# Mutating an antibody Fv against a bacterial antitoxin

The target is a bacterial antitoxin: MDSYKKIIKIDSSKRFGKPCIRDTRISVYDVLAWLAKDMSKEKIIEDFPELTEEDIKACLSFAADREHNIRVA

The starting Fv, numbered sequentially along each chain: VH: QVQLVQSGAEVQKPGASVKVSCKASGYTFTKSYVNWVRQATGQGLEWMGWMHPKRGMIGYAQKFQGRVTLTRNTSISTAYMELTSLRSEDTAVYYCATEFPVKGVDRRAFDYWGQGTLVTVSS VL: DIQLTQSPSSLSASVGDSVTITCRASQGIDSNLAWYQQRPGKVPEVLIYAASTLQSGVPSRFSGSGSGTDFTLTISSLQPEDVATYYCQKTGGYVFTFGQGTRLEIK

Every structure and outcome here is a computer prediction, and none is a laboratory measurement.

## Heavy H52V and K103S

Against the running best, initially the starting design, the heavy H52V and K103S variant is predicted to lose heavily on affinity. H52 in CDR-H2 rests against target F48, while K103 in CDR-H3 only grazes target P49. The variant has no reliable pose. Losing the histidine ring may matter more, but the pair cannot be separated.

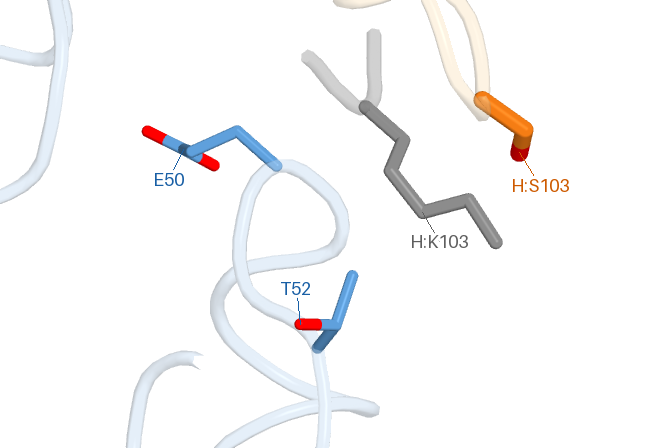
Heavy K103S, overlaid on the earlier pose near target E50 and T52, with the old side chain gray, the new orange and target residues blue. Each close-up shows one of several predicted models, with close polar atoms joined by dashes; some don't hold up in repeat predictions, and the text doesn't count them.

## Heavy P101V

As for heavy P101V, the binder is expected to bind about as well as before. Proline in CDR-H3 contacts target E50, and valine reaches P49 as well. One small nonpolar side chain seems able to replace another, and proline stays.

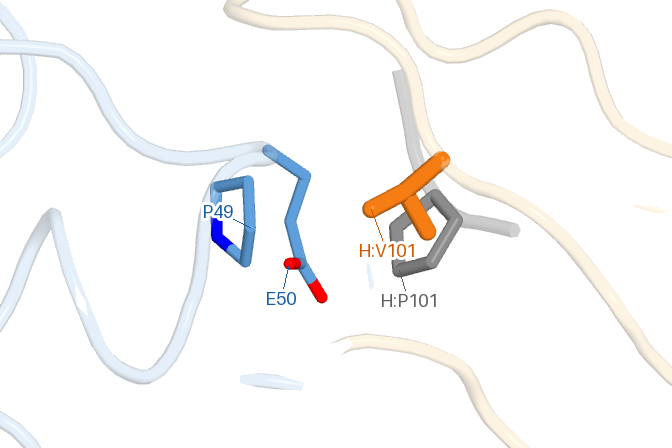
Heavy P101V beside target P49 and E50.

## Heavy V102K and G104W

The computed verdict on heavy V102K with G104W is destabilizing for binding. V102 brushes target E50, and the G104 backbone hydrogen-bonds to target R22. No trustworthy pose emerges for the variant. Tryptophan may overcrowd a place suited to glycine, though the lysine could contribute.

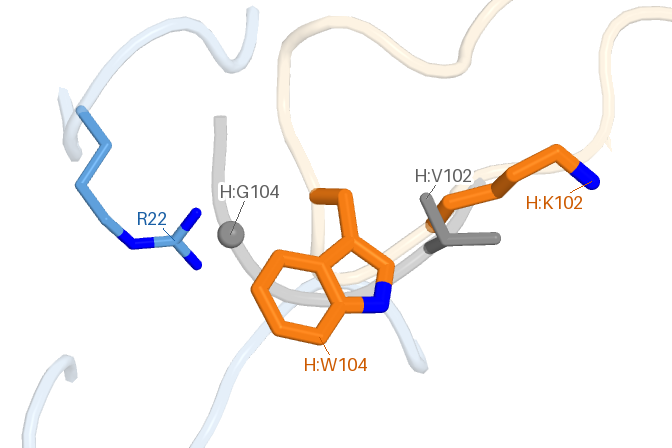
Heavy G104W and V102K, with target R22.

## Heavy K54R

Heavy K54R is a probable wash for predicted binding. The CDR-H2 lysine forms a salt bridge with target D47 but lies near the positive target K43. Arginine keeps the bridge, sheds that close approach and touches target F48. Either positive residue appears adequate, and lysine stays.

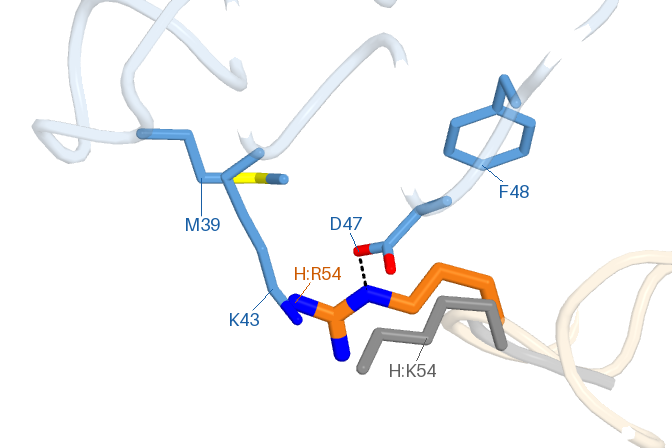
Heavy K54R among target M39, K43, D47 and F48.

## Heavy M57Y and K103Q

The heavy M57Y and K103Q variant falls far behind the running best in predicted affinity. M57 in CDR-H2 nestles against target W34 and F48, whereas K103 hardly engages. The variant cannot be placed with confidence. A rigid ring may fit worse than flexible methionine, but both variants replacing K103 fare badly, so that position remains suspect too.

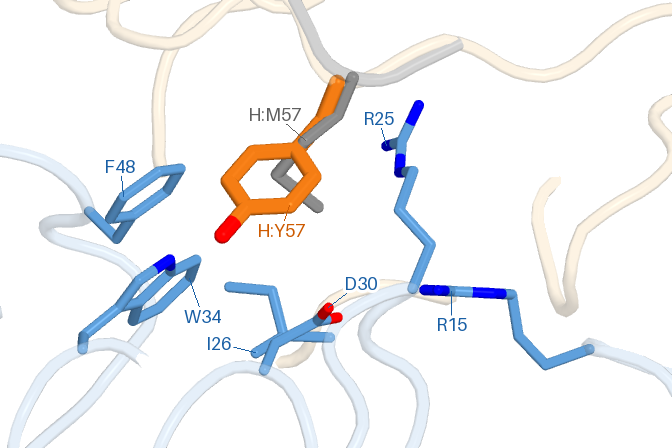
Heavy M57Y overlaid on the earlier pose, with target residues including W34 and F48.

## Light N32F and Y94G

With light N32F and Y94G, modelled binding ends up about the same. In CDR-L1, phenylalanine trades the asparagine's hydrogen bond to target D23 for simple contact. In CDR-L3, glycine gives up the tyrosine's contact with target R15 and only skims target R25. Neither original side chain looks essential, though both are retained.

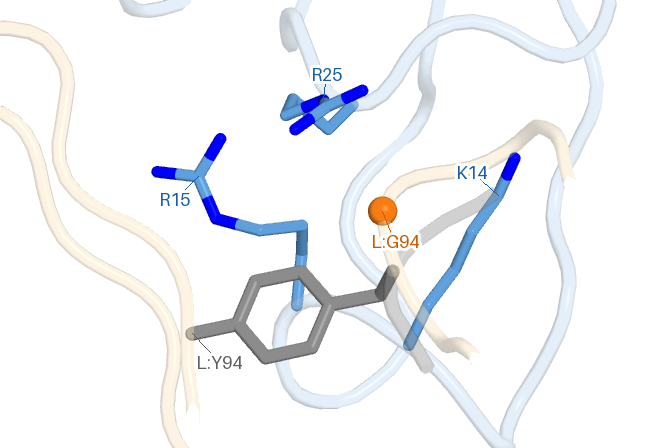
Light Y94G near target K14, R15 and R25.

## Heavy V105S and R107S

Heavy V105S with R107S is computed to be neutral for binding. These CDR-H3 residues only graze target R22 and D23, respectively. S105 stays marginal, S107 has no lasting contact, and heavy P101 picks up target P49. There seems little to lose here, and the running best stands.

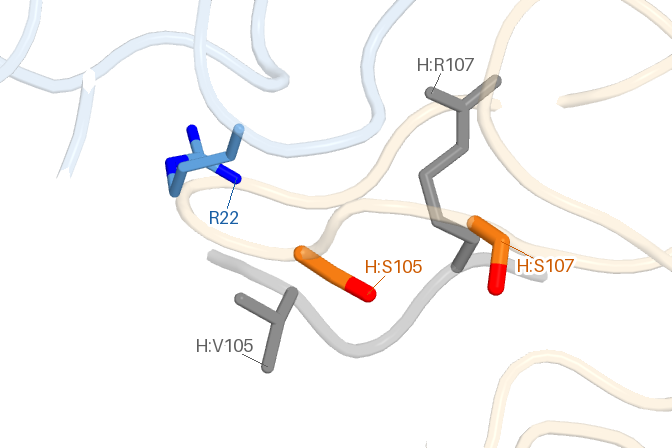
Heavy V105S and R107S near target R22, with the old binder overlaid on the new pose.

## Heavy G104E

Heavy G104E is a probable severe impairment to predicted binding. Glutamate might seem a natural partner for target R22, but glycine reaches that residue through its backbone, and the variant has no dependable pose. Together with the tryptophan variant, this suggests that the loop needs glycine's small size or backbone freedom.

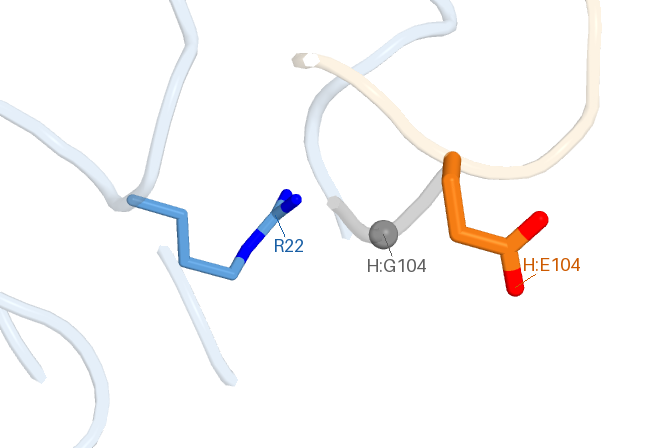
Heavy G104E overlaid on the earlier pose beside target R22.

## Light F96Q

Against the running best, light F96Q ties on predicted affinity. The CDR-L3 ring lies against target R25, which glutamine scarcely reaches. The light G93 backbone gains a hydrogen bond to R25, while light N32 loses its bond to target D23. These shifts may cancel, and phenylalanine stays.

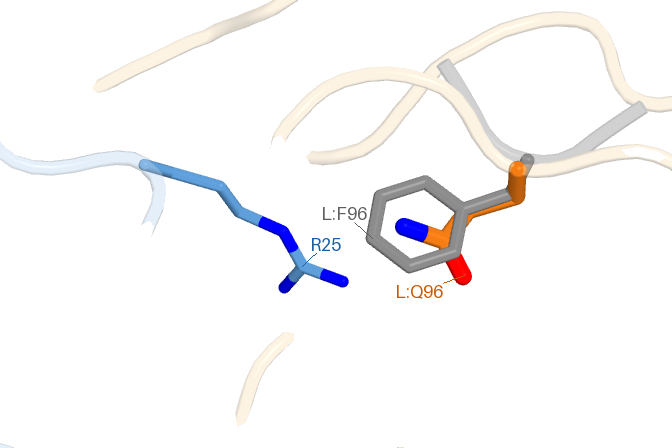
Light F96Q beside target R25.

## Heavy V102I and light G92D

As for heavy V102I with light G92D, the binder is expected to bind far worse. V102 sits at the fringe of target E50, and G92 in CDR-L3 at the fringe of target D23. The variant's pose is unresolved. An aspartate beside D23 could bring repulsion, although the isoleucine's share is unknown.

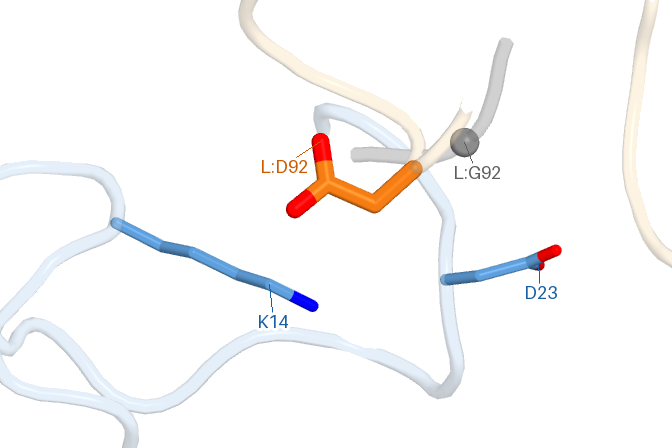
Light G92D near target K14 and D23.

## Heavy R55L

The computed verdict on heavy R55L is stabilizing for binding. The CDR-H2 arginine contacts target F48, whereas leucine settles against both F48 and W34. Heavy H52 also gains a hydrogen bond to the target D47 backbone. In this loop setting, a nonpolar side chain plausibly suits the aromatic patch. The variant becomes the running best.

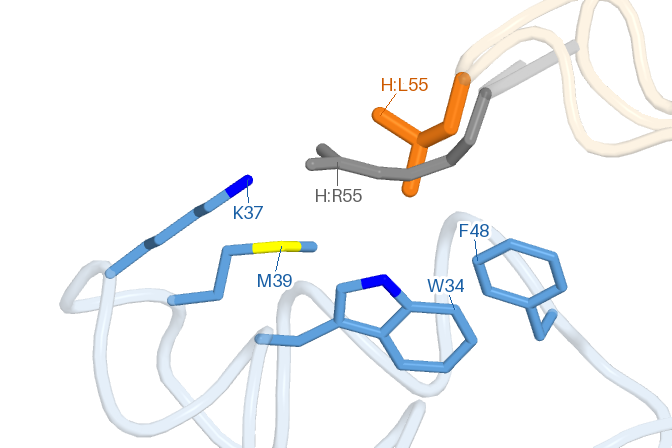
Heavy R55L among target W34, K37, M39 and F48.

## Heavy Y33T

Heavy Y33T is a probable impairment to predicted binding. The CDR-H1 tyrosine lays its ring against target R25 and hydrogen-bonds to target E50. The threonine variant yields no credible pose. Threonine keeps a hydroxyl but is presumably too short for either job.

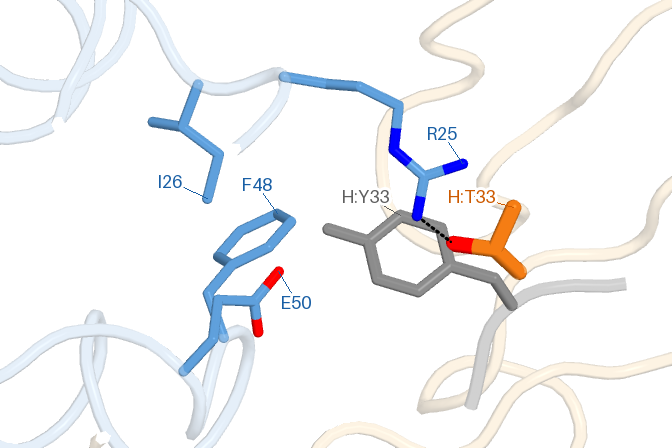
Heavy Y33T with target R25, I26, F48 and E50.

## Heavy I58T and D106S

Against the running best, heavy I58T with D106S wins on predicted affinity. Position 58 makes no lasting target contact with either side chain. D106 in CDR-H3 forms a salt bridge with target R22 but crowds the negative target D23, to which serine instead hydrogen-bonds.

Heavy K31 and R108 gain hydrogen bonds to the backbones of target E46 and D23, respectively, and light D30 no longer sits close to D23. Relief of repulsion is a plausible explanation, though neither mutation is tested alone. Both are carried forward.

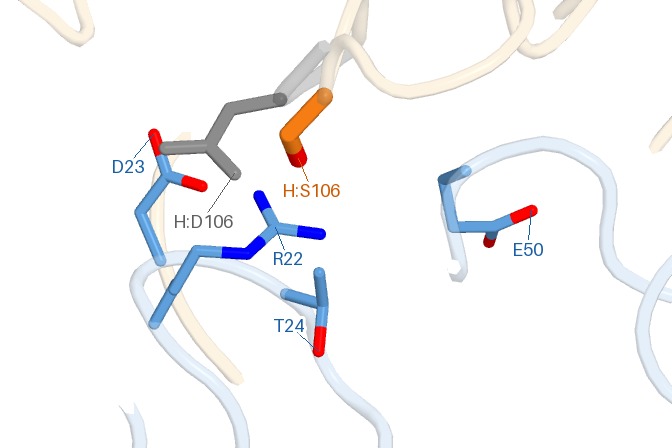
Heavy D106S near target R22, D23, T24 and E50.

## Heavy Y33D and light G93Y

With heavy Y33D and light G93Y, modelled binding ends up far weaker. Y33 engages target R25 and E50, while G93 pairs backbone to backbone with target D23. No convincing pose remains. Aspartate removes the ring and could repel E50, and tyrosine could disrupt the backbone pairing, so either may be responsible.

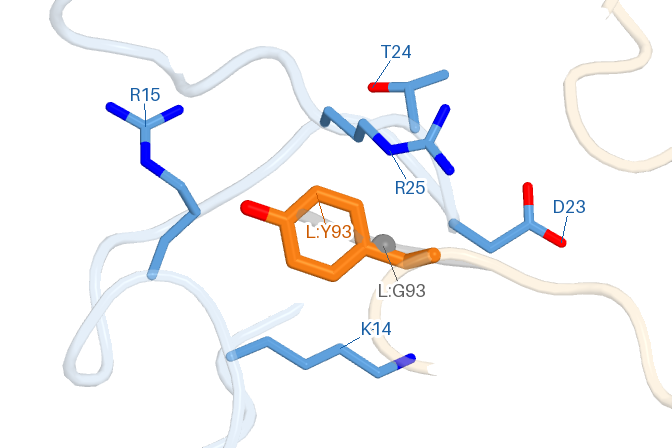
Light G93Y with target residues including D23 and R25.

## Heavy P101M and light N32T

Heavy P101M with light N32T is computed to be neutral for binding. Methionine keeps the proline's contacts with target P49 and E50, and threonine still touches target D23. Heavy K31 loses its hydrogen bond and salt bridge to target E46 at no evident net cost. Both mutated positions again look tolerant, and the running best stands.

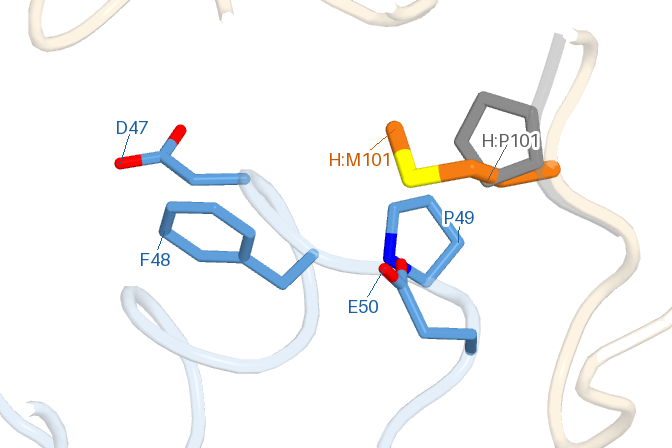
Heavy P101M beside target D47, F48, P49 and E50.

## Heavy L55R and R108K

Heavy L55R with R108K is a probable impairment to predicted binding. The restored arginine touches target W34, loses F48 and approaches the positive target K37. In CDR-H3, K108 lacks the arginine's hydrogen bond to the target D23 backbone. Heavy H52 also loses its bond to target D47, and light N32 its contact with D23. Either mutation could drive these losses.

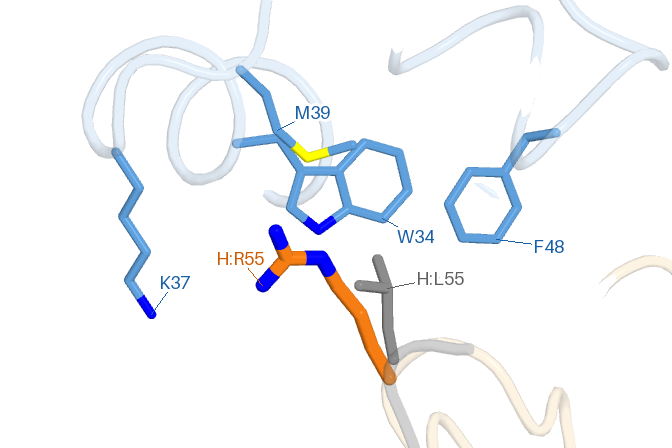
Heavy L55R among target W34, K37, M39 and F48.

## Heavy P53I and L55R

The heavy P53I and L55R variant beats the running best on predicted affinity. This time R55 leaves target W34, lies against M39, D47 and F48, and forms a salt bridge with D47. Heavy H52 gains contact with D47, while heavy K31 lets go of target E46.

Position 53 has no sustained target contact before or after, but replacing proline may let CDR-H2 aim the arginine differently. Arginine's value at 55 thus seems to depend on its surroundings. Both mutations are carried forward.

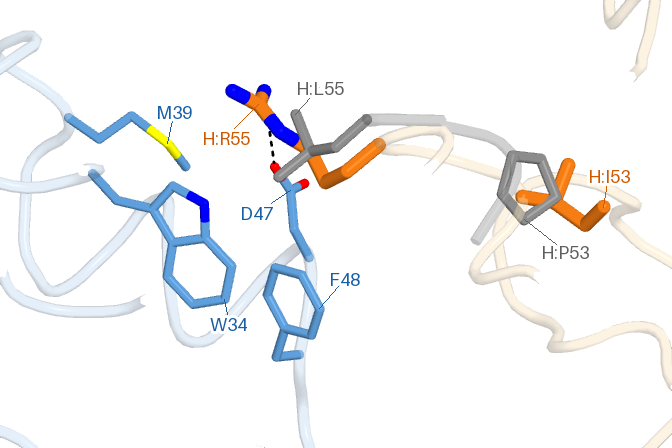
Heavy L55R and P53I, with target W34, M39, D47 and F48.

## Heavy H52I and V102N

As for heavy H52I with V102N, the binder is expected to bind worse. Isoleucine keeps target F48 and reaches R25, but cannot make the histidine's hydrogen bond to the D47 backbone. Position 102 still only brushes target P49 and E50, and heavy Y33 gains contact with E50. Losing the histidine is the likelier cause, though it is not isolated.

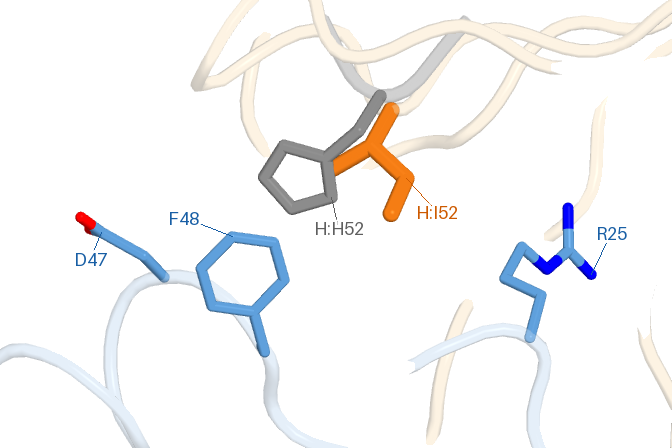
Heavy H52I near target R25, D47 and F48.

## The final design

The overall best carries heavy P53I, I58T and D106S, with position 55 back at arginine. It is predicted to bind far better than the start, with moderate confidence in its interface.

Its sequence: VH: QVQLVQSGAEVQKPGASVKVSCKASGYTFTKSYVNWVRQATGQGLEWMGWMHIKRGMTGYAQKFQGRVTLTRNTSISTAYMELTSLRSEDTAVYYCATEFPVKGVSRRAFDYWGQGTLVTVSS VL: DIQLTQSPSSLSASVGDSVTITCRASQGIDSNLAWYQQRPGKVPEVLIYAASTLQSGVPSRFSGSGSGTDFTLTISSLQPEDVATYYCQKTGGYVFTFGQGTRLEIK

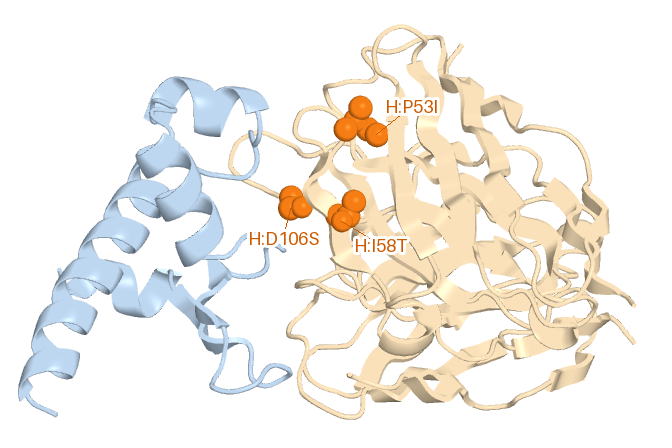
The final complex, with the target pale blue, the binder pale orange and side chains that differ from the start as orange spheres.

## What the target wants

Around target R25, the predictions favor aromatic rings from heavy Y33 and W50 and a salt bridge from heavy E99. Only Y33, which also bonds to target E50, is tested among these, and shorter replacements fare poorly.

At target W34, M39, D47 and F48, they favor histidine at heavy 52, a positive residue at 54 and methionine at 57. Heavy 55 suits leucine against the aromatic residues or, alongside I53, arginine reaching D47.

Near target D23, they favor hydrogen-bonding partners in heavy S106, heavy R108 and the light G93 backbone, and appear to disfavor aspartate at heavy 106 or light 92. Heavy 101 and light 32, 94 and 96 tolerate the changes tried. Above all, the predictions favor keeping glycine at heavy 104, whose backbone finally bonds to target P49, and avoiding large or charged side chains there.